User: What chemical problem does this site on the C-terminal domain of the Bacillota tRNA nuclease CdiA pose for an antibody Fv?

Target: MLKTDPDTAFFWSGRTNGIGGADRAAEIAKTKGGVTLESTIFDKNIKMPEWDFNNPDSIKAWEDASAEYAKQVSGEIRAVVGKELREGNIWENVELPRLKQNPNVSKITIIDQETGIEKIIFER

Starting design: VH: EVQLVESGGGLVQPGGSLRLSCAASGFSVSDYAIHWVRQAPGKGLEWVARISVSRGTTRYADSVKGRFTISADTSKNTAYLQMNSLRAEDTAVYYCAKALGIFIPGVMGVWGQGTLVTVSS VL: DIQMTQSPSSLSASVGDRVTITCRASQDISRVEINHLAWYQQKPGKAPKLLIYWNINLESGVPSRFSGSGSGTDFTLTISSLQPEDFATYYCQQHYSFPLTFGQGTKVEIK

Predicted structure:
Amino acid sequence: MLKTDPDTAFFWSGRTNGIGGADRAAEIAKTKGGVTLESTIFDKNIKMPEWDFNNPDSIKAWEDASAEYAKQVSGEIRAVVGKELREGNIWENVELPRLKQNPNVSKITIIDQETGIEKIIFER
Amino acid sequence: EVQLVESGGGLVQPGGSLRLSCAASGFSVSDYAIHWVRQAPGKGLEWVARISVSRGTTRYADSVKGRFTISADTSKNTAYLQMNSLRAEDTAVYYCAKALGIFIPGVMGVWGQGTLVTVSS
Amino acid sequence: DIQMTQSPSSLSASVGDRVTITCRASQDISRVEINHLAWYQQKPGKAPKLLIYWNINLESGVPSRFSGSGSGTDFTLTISSLQPEDFATYYCQQHYSFPLTFGQGTKVEIK
């Protein structure tokens, strides 16, 4: 169960200068009283395999968790996005579609990974 | 109002070259992917190329790789399709289209009205 | 490359009829149950217009009589009560991977 409090959920995608956004998203979430998928998994004692880009079962487990997270969040959603986005990334292909279909999501805001500048991309 | 206006179509001989323009207004080509899609007379739609200025990437259909080049001039808010080594089968109406969203680059949300390219002797 | 095959090539129907158009992808175009399929409408002499994306999401301004269904490789566009303005050719398009590909089109004629 990956349910979050309203307005607290953060997502992340992409890299800037080769550095992924997971730590930056966790940092920003912490300062705003929010959570990420990773902190939600940790706080709820959910068992996950270690990420392994060579292991299809590991990839599937993390993609399934990301999809469920997007279904369970509510209110304003924030995503920390880097400049270097791969074509098959989970954000565009799994999470964003589910967020836009989630009736409990009222707004989606993008936060630039490097500058912190915010941009609203969806508002119900 | 979001608009795209294609220009530069015309009659050209096989082996010739032509450059199409796609002038955008109401959004920035630096933010949204721009596609070219063509339609031969009486036929269906064929995706040709995409540019994403923000991601620094271009993509092409196999039928045009090596002959066509998609580009953009952000100062003019305009995308281009440079078509070289033209063939009769390139005869079509060429549409440009804006991606539906910044993170929905493969869906064509707004289309121009098209420009006709005819390749014949 | 992913081939998209539509059926039928054309159909005739009366105002008020329920119309269905099918689209089959040569491979699964879903990512964790999100189907990367769009539908477009094109009227004679006009550019295409987006109707549906991610299989089930209606574009703004598109009447609710249009809906998408199906999953994986098999998809259907439904017009629940055909109107005179729905006379057009309909295209499906996968947006799962490049190159982007369209179905060959289905022409809907109104009697």

Reply: The site mixes hydrophobic side chains with acidic and basic ones, so a binder must cover greasy surface without stranding charges. All structures and outcomes here are computed, not measured. Numbering runs sequentially along each chain.

User: What does the first step, heavy F103L, do?

Reply: Heavy Phe103, in CDR-H3, nestles among target Val81, Leu85, Trp91, Glu92, Leu96, Ile110 and Ile121. The mutant is far inferior by the score. No reliable pose emerges, perhaps because leucine underfills this largely hydrophobic pocket.

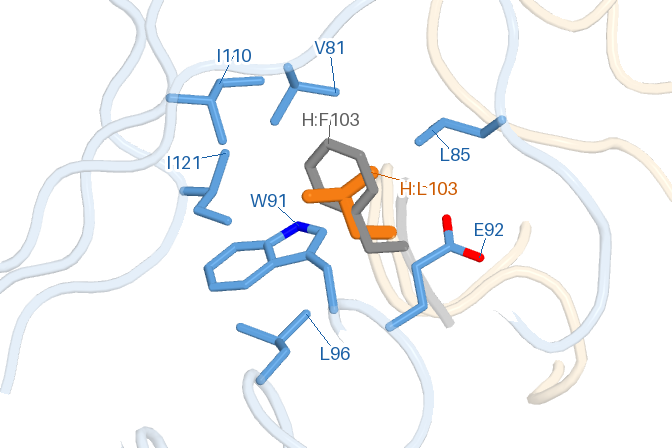
Heavy F103L (old side chain gray, new orange) sits among target residues (blue) including Val81, Leu85 and Trp91. Here and below, any dashes link polar atoms that lie close in one sampled model; the text goes by what most predictions agree on, which may be fewer bonds.

User: And heavy I102F + light V32E + light I34F?

Reply: Heavy Ile102 grazes target Glu92 and Lys119. In CDR-L1, light Val32 touches target Glu63, Ala67 and Val94, and light Ile34 touches Pro97 and Arg98. By the score, the trio is far inferior. Its placement is uncertain; the new glutamate may repel target Glu63, but no mutation is isolated.

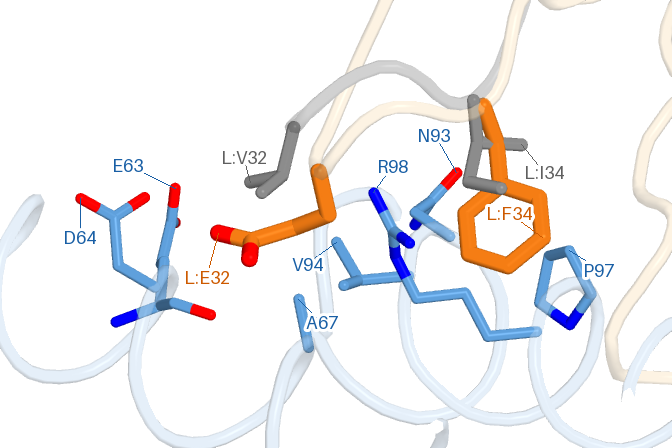
Light V32E + I34F is laid onto the earlier pose near target Glu63, Pro97 and Arg98.

User: What about light H36F?

Reply: Light His36 rests against target Asn93 and hydrogen-bonds to its backbone. The score is essentially unchanged, so histidine stays. Phenylalanine keeps the packing, which may offset the lost bond.

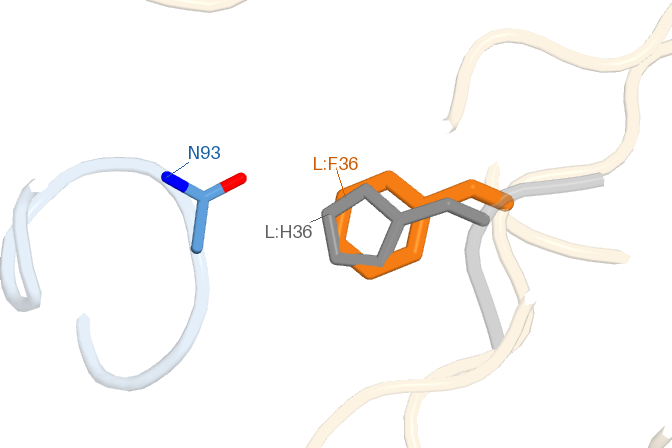
Light H36F appears beside target Asn93.

User: Heavy I102K?

Reply: This replaces the isoleucine that skims target Glu92 and Lys119. The result is level by the score. Lysine finds no steady partner, suggesting a peripheral position.

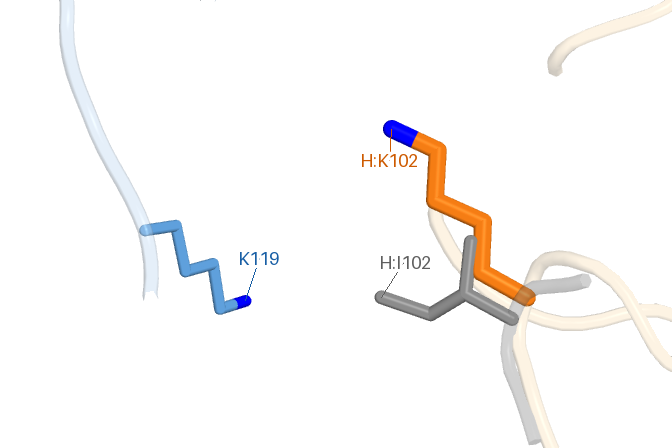
Heavy I102K is shown with target Lys119.

User: How does heavy I104W + heavy P105N + light E33Q fare?

Reply: Heavy Ile104 brushes target Leu96 and Lys100, heavy Pro105 brushes Glu92, and light Glu33 forms a salt bridge with Arg98. This combination is inferior by the score. The tryptophan's backbone hydrogen-bonds to target Glu92, but asparagine holds no contact and glutamine hardly reaches Arg98. Losing the salt bridge may contribute.

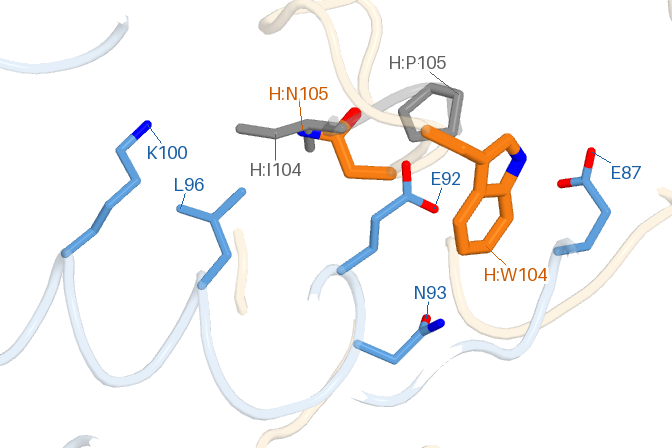
Heavy I104W + P105N lies near target Glu92, Leu96 and Lys100.

User: And heavy F103L + light I34P + light I56L?

Reply: Heavy Phe103 occupies the pocket, light Ile34 meets target Pro97 and Arg98, and light Ile56 meets Gln101. The score marks this variant as far inferior. It has no dependable pose, as with F103L alone, so the light mutations cannot be judged.

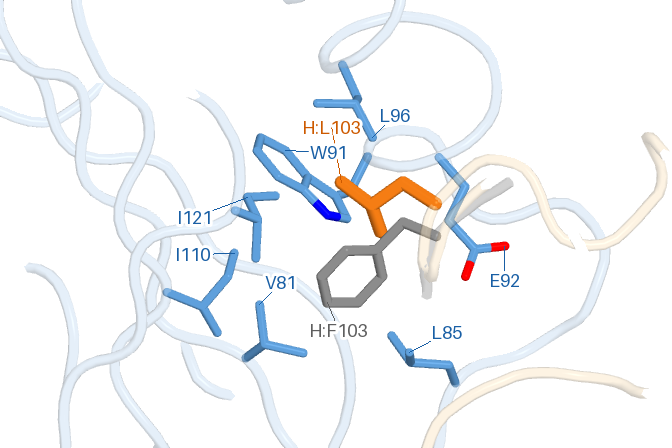
Heavy F103L is laid onto the earlier pose among target Val81, Leu85 and Trp91.

User: What happens with light Y53I?

Reply: This framework tyrosine only grazes target Lys100. The mutant is superior by the score and becomes the best design so far. Isoleucine makes no lasting target contact and light Trp54 leaves target Leu96, so the contacts do not explain the gain.

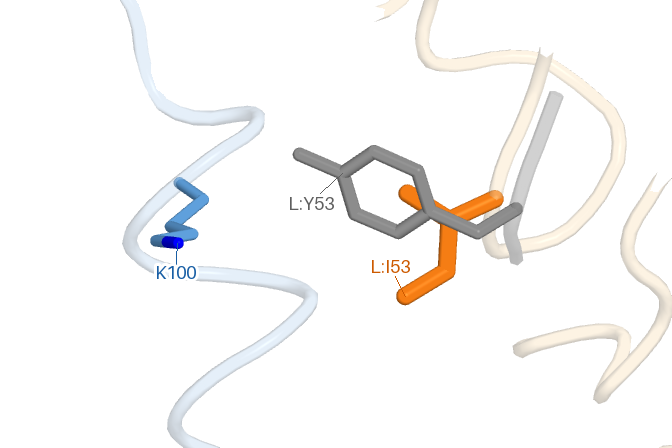
Light Y53I is drawn with target Lys100.

User: Heavy R55L?

Reply: Heavy Arg55, in CDR-H2, lies against target Leu85 and forms a salt bridge with Glu92. Leucine is far inferior by the score. It still touches Leu85 but cannot pair with Glu92, so the charge probably matters.

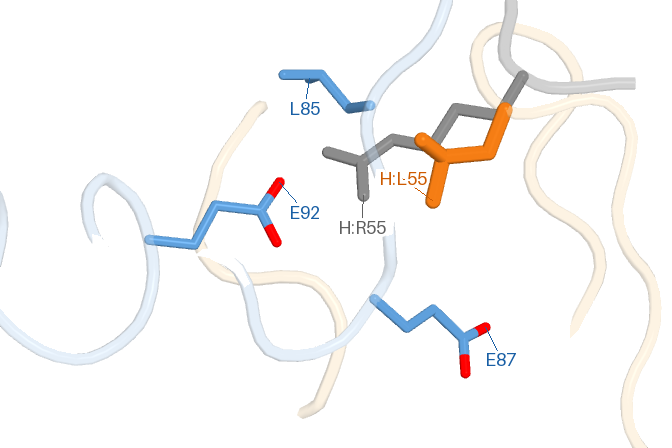
Heavy R55L faces target Leu85, Glu87 and Glu92.

User: And nearby, heavy T57L?

Reply: Heavy Thr57 hardly touches target Glu87. The designs are comparable by the score, and threonine stays. Leucine leans on Glu87, but a greasy contact presumably offers an acid little.

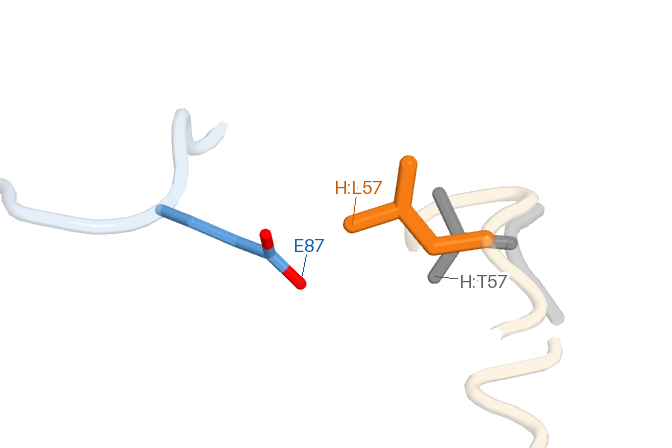
Heavy T57L sits beside target Glu87.

User: What about light V32H + I34V + I53Y?

Reply: Light Val32 touches target Glu63 and Val94, with a backbone hydrogen bond to Arg98. Light Ile34 meets Pro97 and Arg98, while light Ile53 has no steady partner. The set is superior by the score and carries forward, undoing Y53I.

Histidine keeps the backbone bond and covers target Asp64, Ala67 and Val94, valine adds Gln101, and the restored tyrosine hydrogen-bonds to Lys100. Heavy Ser54 also gains a backbone bond to target Leu85, although two salt bridges elsewhere disappear. The Fv may be seated better overall, but no single mutation can take the credit.

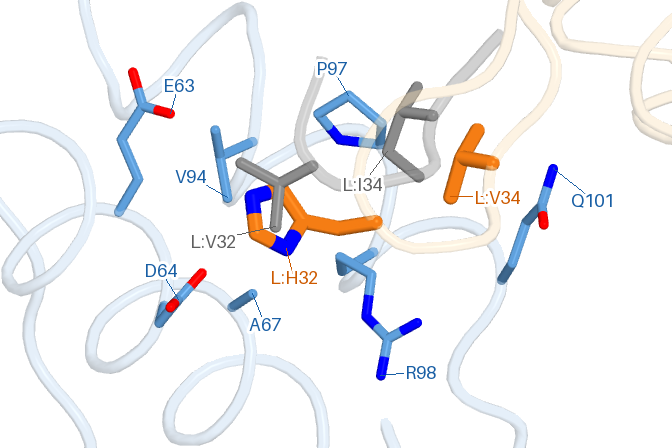
Light V32H + I34V appears with target Asp64, Ala67, Val94, Pro97, Arg98 and Gln101.

User: How about heavy F103Y?

Reply: Heavy Phe103 now contacts target Val81, Leu85, Trp91, Leu96 and Ile110. By the score, tyrosine is inferior. It trades Leu96 for Glu92, and heavy Ser54 loses its hold on target Leu85. The hydroxyl may suit the greasy pocket poorly and shift the pose.

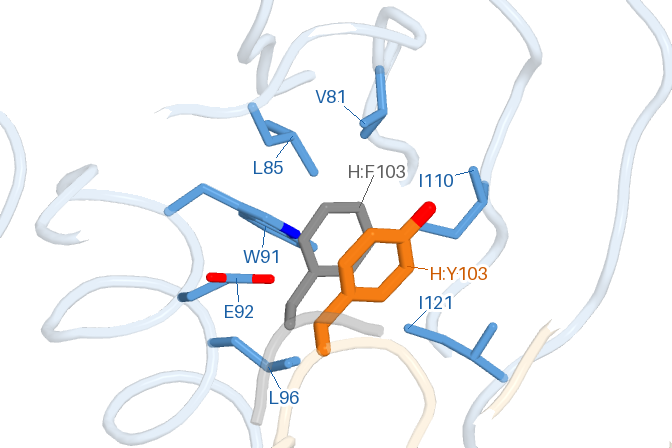
Heavy F103Y is surrounded by target Val81, Leu85, Trp91, Glu92 and Ile110.

User: Heavy S54H?

Reply: Heavy Ser54 sits against target Leu85, their backbones hydrogen-bonded. The mutation yields an inferior design by the score. Histidine merely brushes target Lys83, and heavy Arg55 and Thr57 lose contacts with Glu87. The larger ring probably pushes CDR-H2 away.

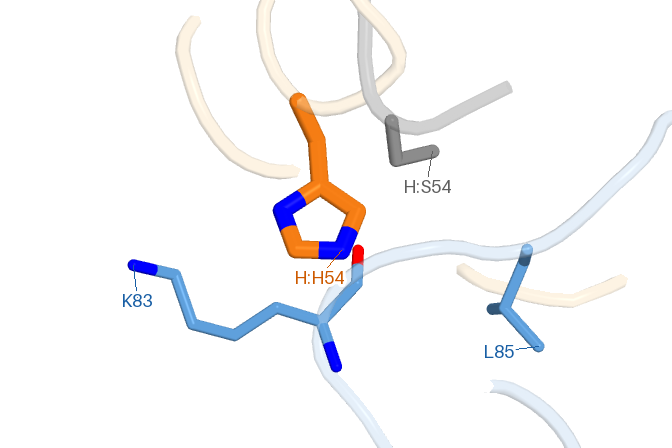
Heavy S54H is shown near target Lys83 and Leu85.

User: What does light H36F do in this background?

Reply: Light His36 now only skims target Asn93 and Pro97. Here phenylalanine is superior by the score and is kept. It packs against both residues. Unlike before, there is no hydrogen bond to sacrifice, which may explain the different outcome.

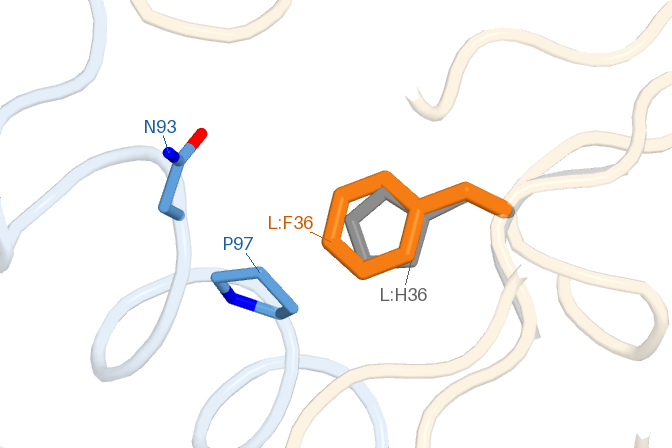
Light H36F lies beside target Asn93 and Pro97.

User: And heavy T57R + I104P + P105R?

Reply: Heavy Thr57 now hydrogen-bonds to target Glu87, heavy Ile104 grazes Leu96, and heavy Pro105 rests on Glu92. The variant comes out far inferior by the score. No trustworthy pose remains. Moving the proline could distort CDR-H3, though the causes cannot be separated.

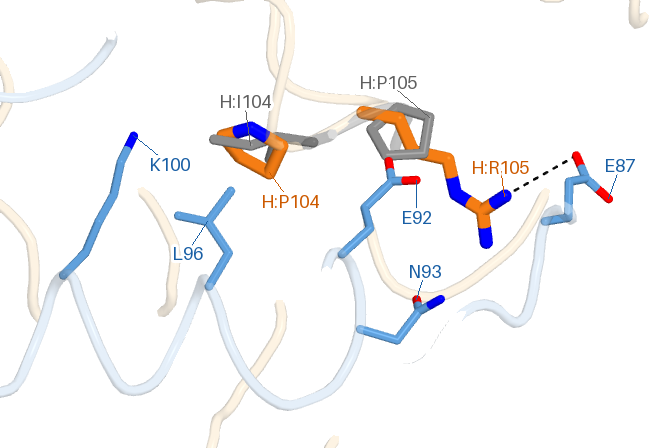
Heavy I104P + P105R is drawn near target Glu87, Glu92 and Leu96.

User: Which design is best overall?

Reply: The one carrying light V32H + I34V + H36F, which is far superior to the start by the score and has a confidently predicted interface.

Final design: VH: EVQLVESGGGLVQPGGSLRLSCAASGFSVSDYAIHWVRQAPGKGLEWVARISVSRGTTRYADSVKGRFTISADTSKNTAYLQMNSLRAEDTAVYYCAKALGIFIPGVMGVWGQGTLVTVSS VL: DIQMTQSPSSLSASVGDRVTITCRASQDISRHEVNFLAWYQQKPGKAPKLLIYWNINLESGVPSRFSGSGSGTDFTLTISSLQPEDFATYYCQQHYSFPLTFGQGTKVEIK

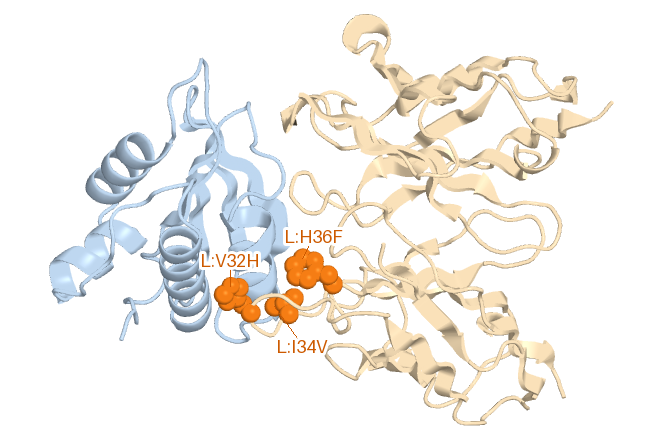
The final complex shows the target in pale blue, the binder in pale orange and side chains that differ from the start as orange spheres.

User: What does this target want from a binder?

Reply: The predictions favor phenylalanine at heavy 103 for the hydrophobic pocket, arginine at heavy 55 to pair with target Glu92, and a small serine at heavy 54 against target Leu85. Heavy Arg50 and Thr57 supply polar partners for target Glu87.

On the light chain, they favor His32, Val34 and Tyr53 as a set along the target's helices, with Phe36 in that setting. Light Glu33 pairs with target Arg98, while light Trp54 covers target Leu96, Pro97 and Lys100, though neither is tested alone.

They argue against shrinking or hydroxylating heavy Phe103, removing heavy Arg55's charge or adding bulk at heavy 54, and, less certainly, against rearranging heavy 104 and 105.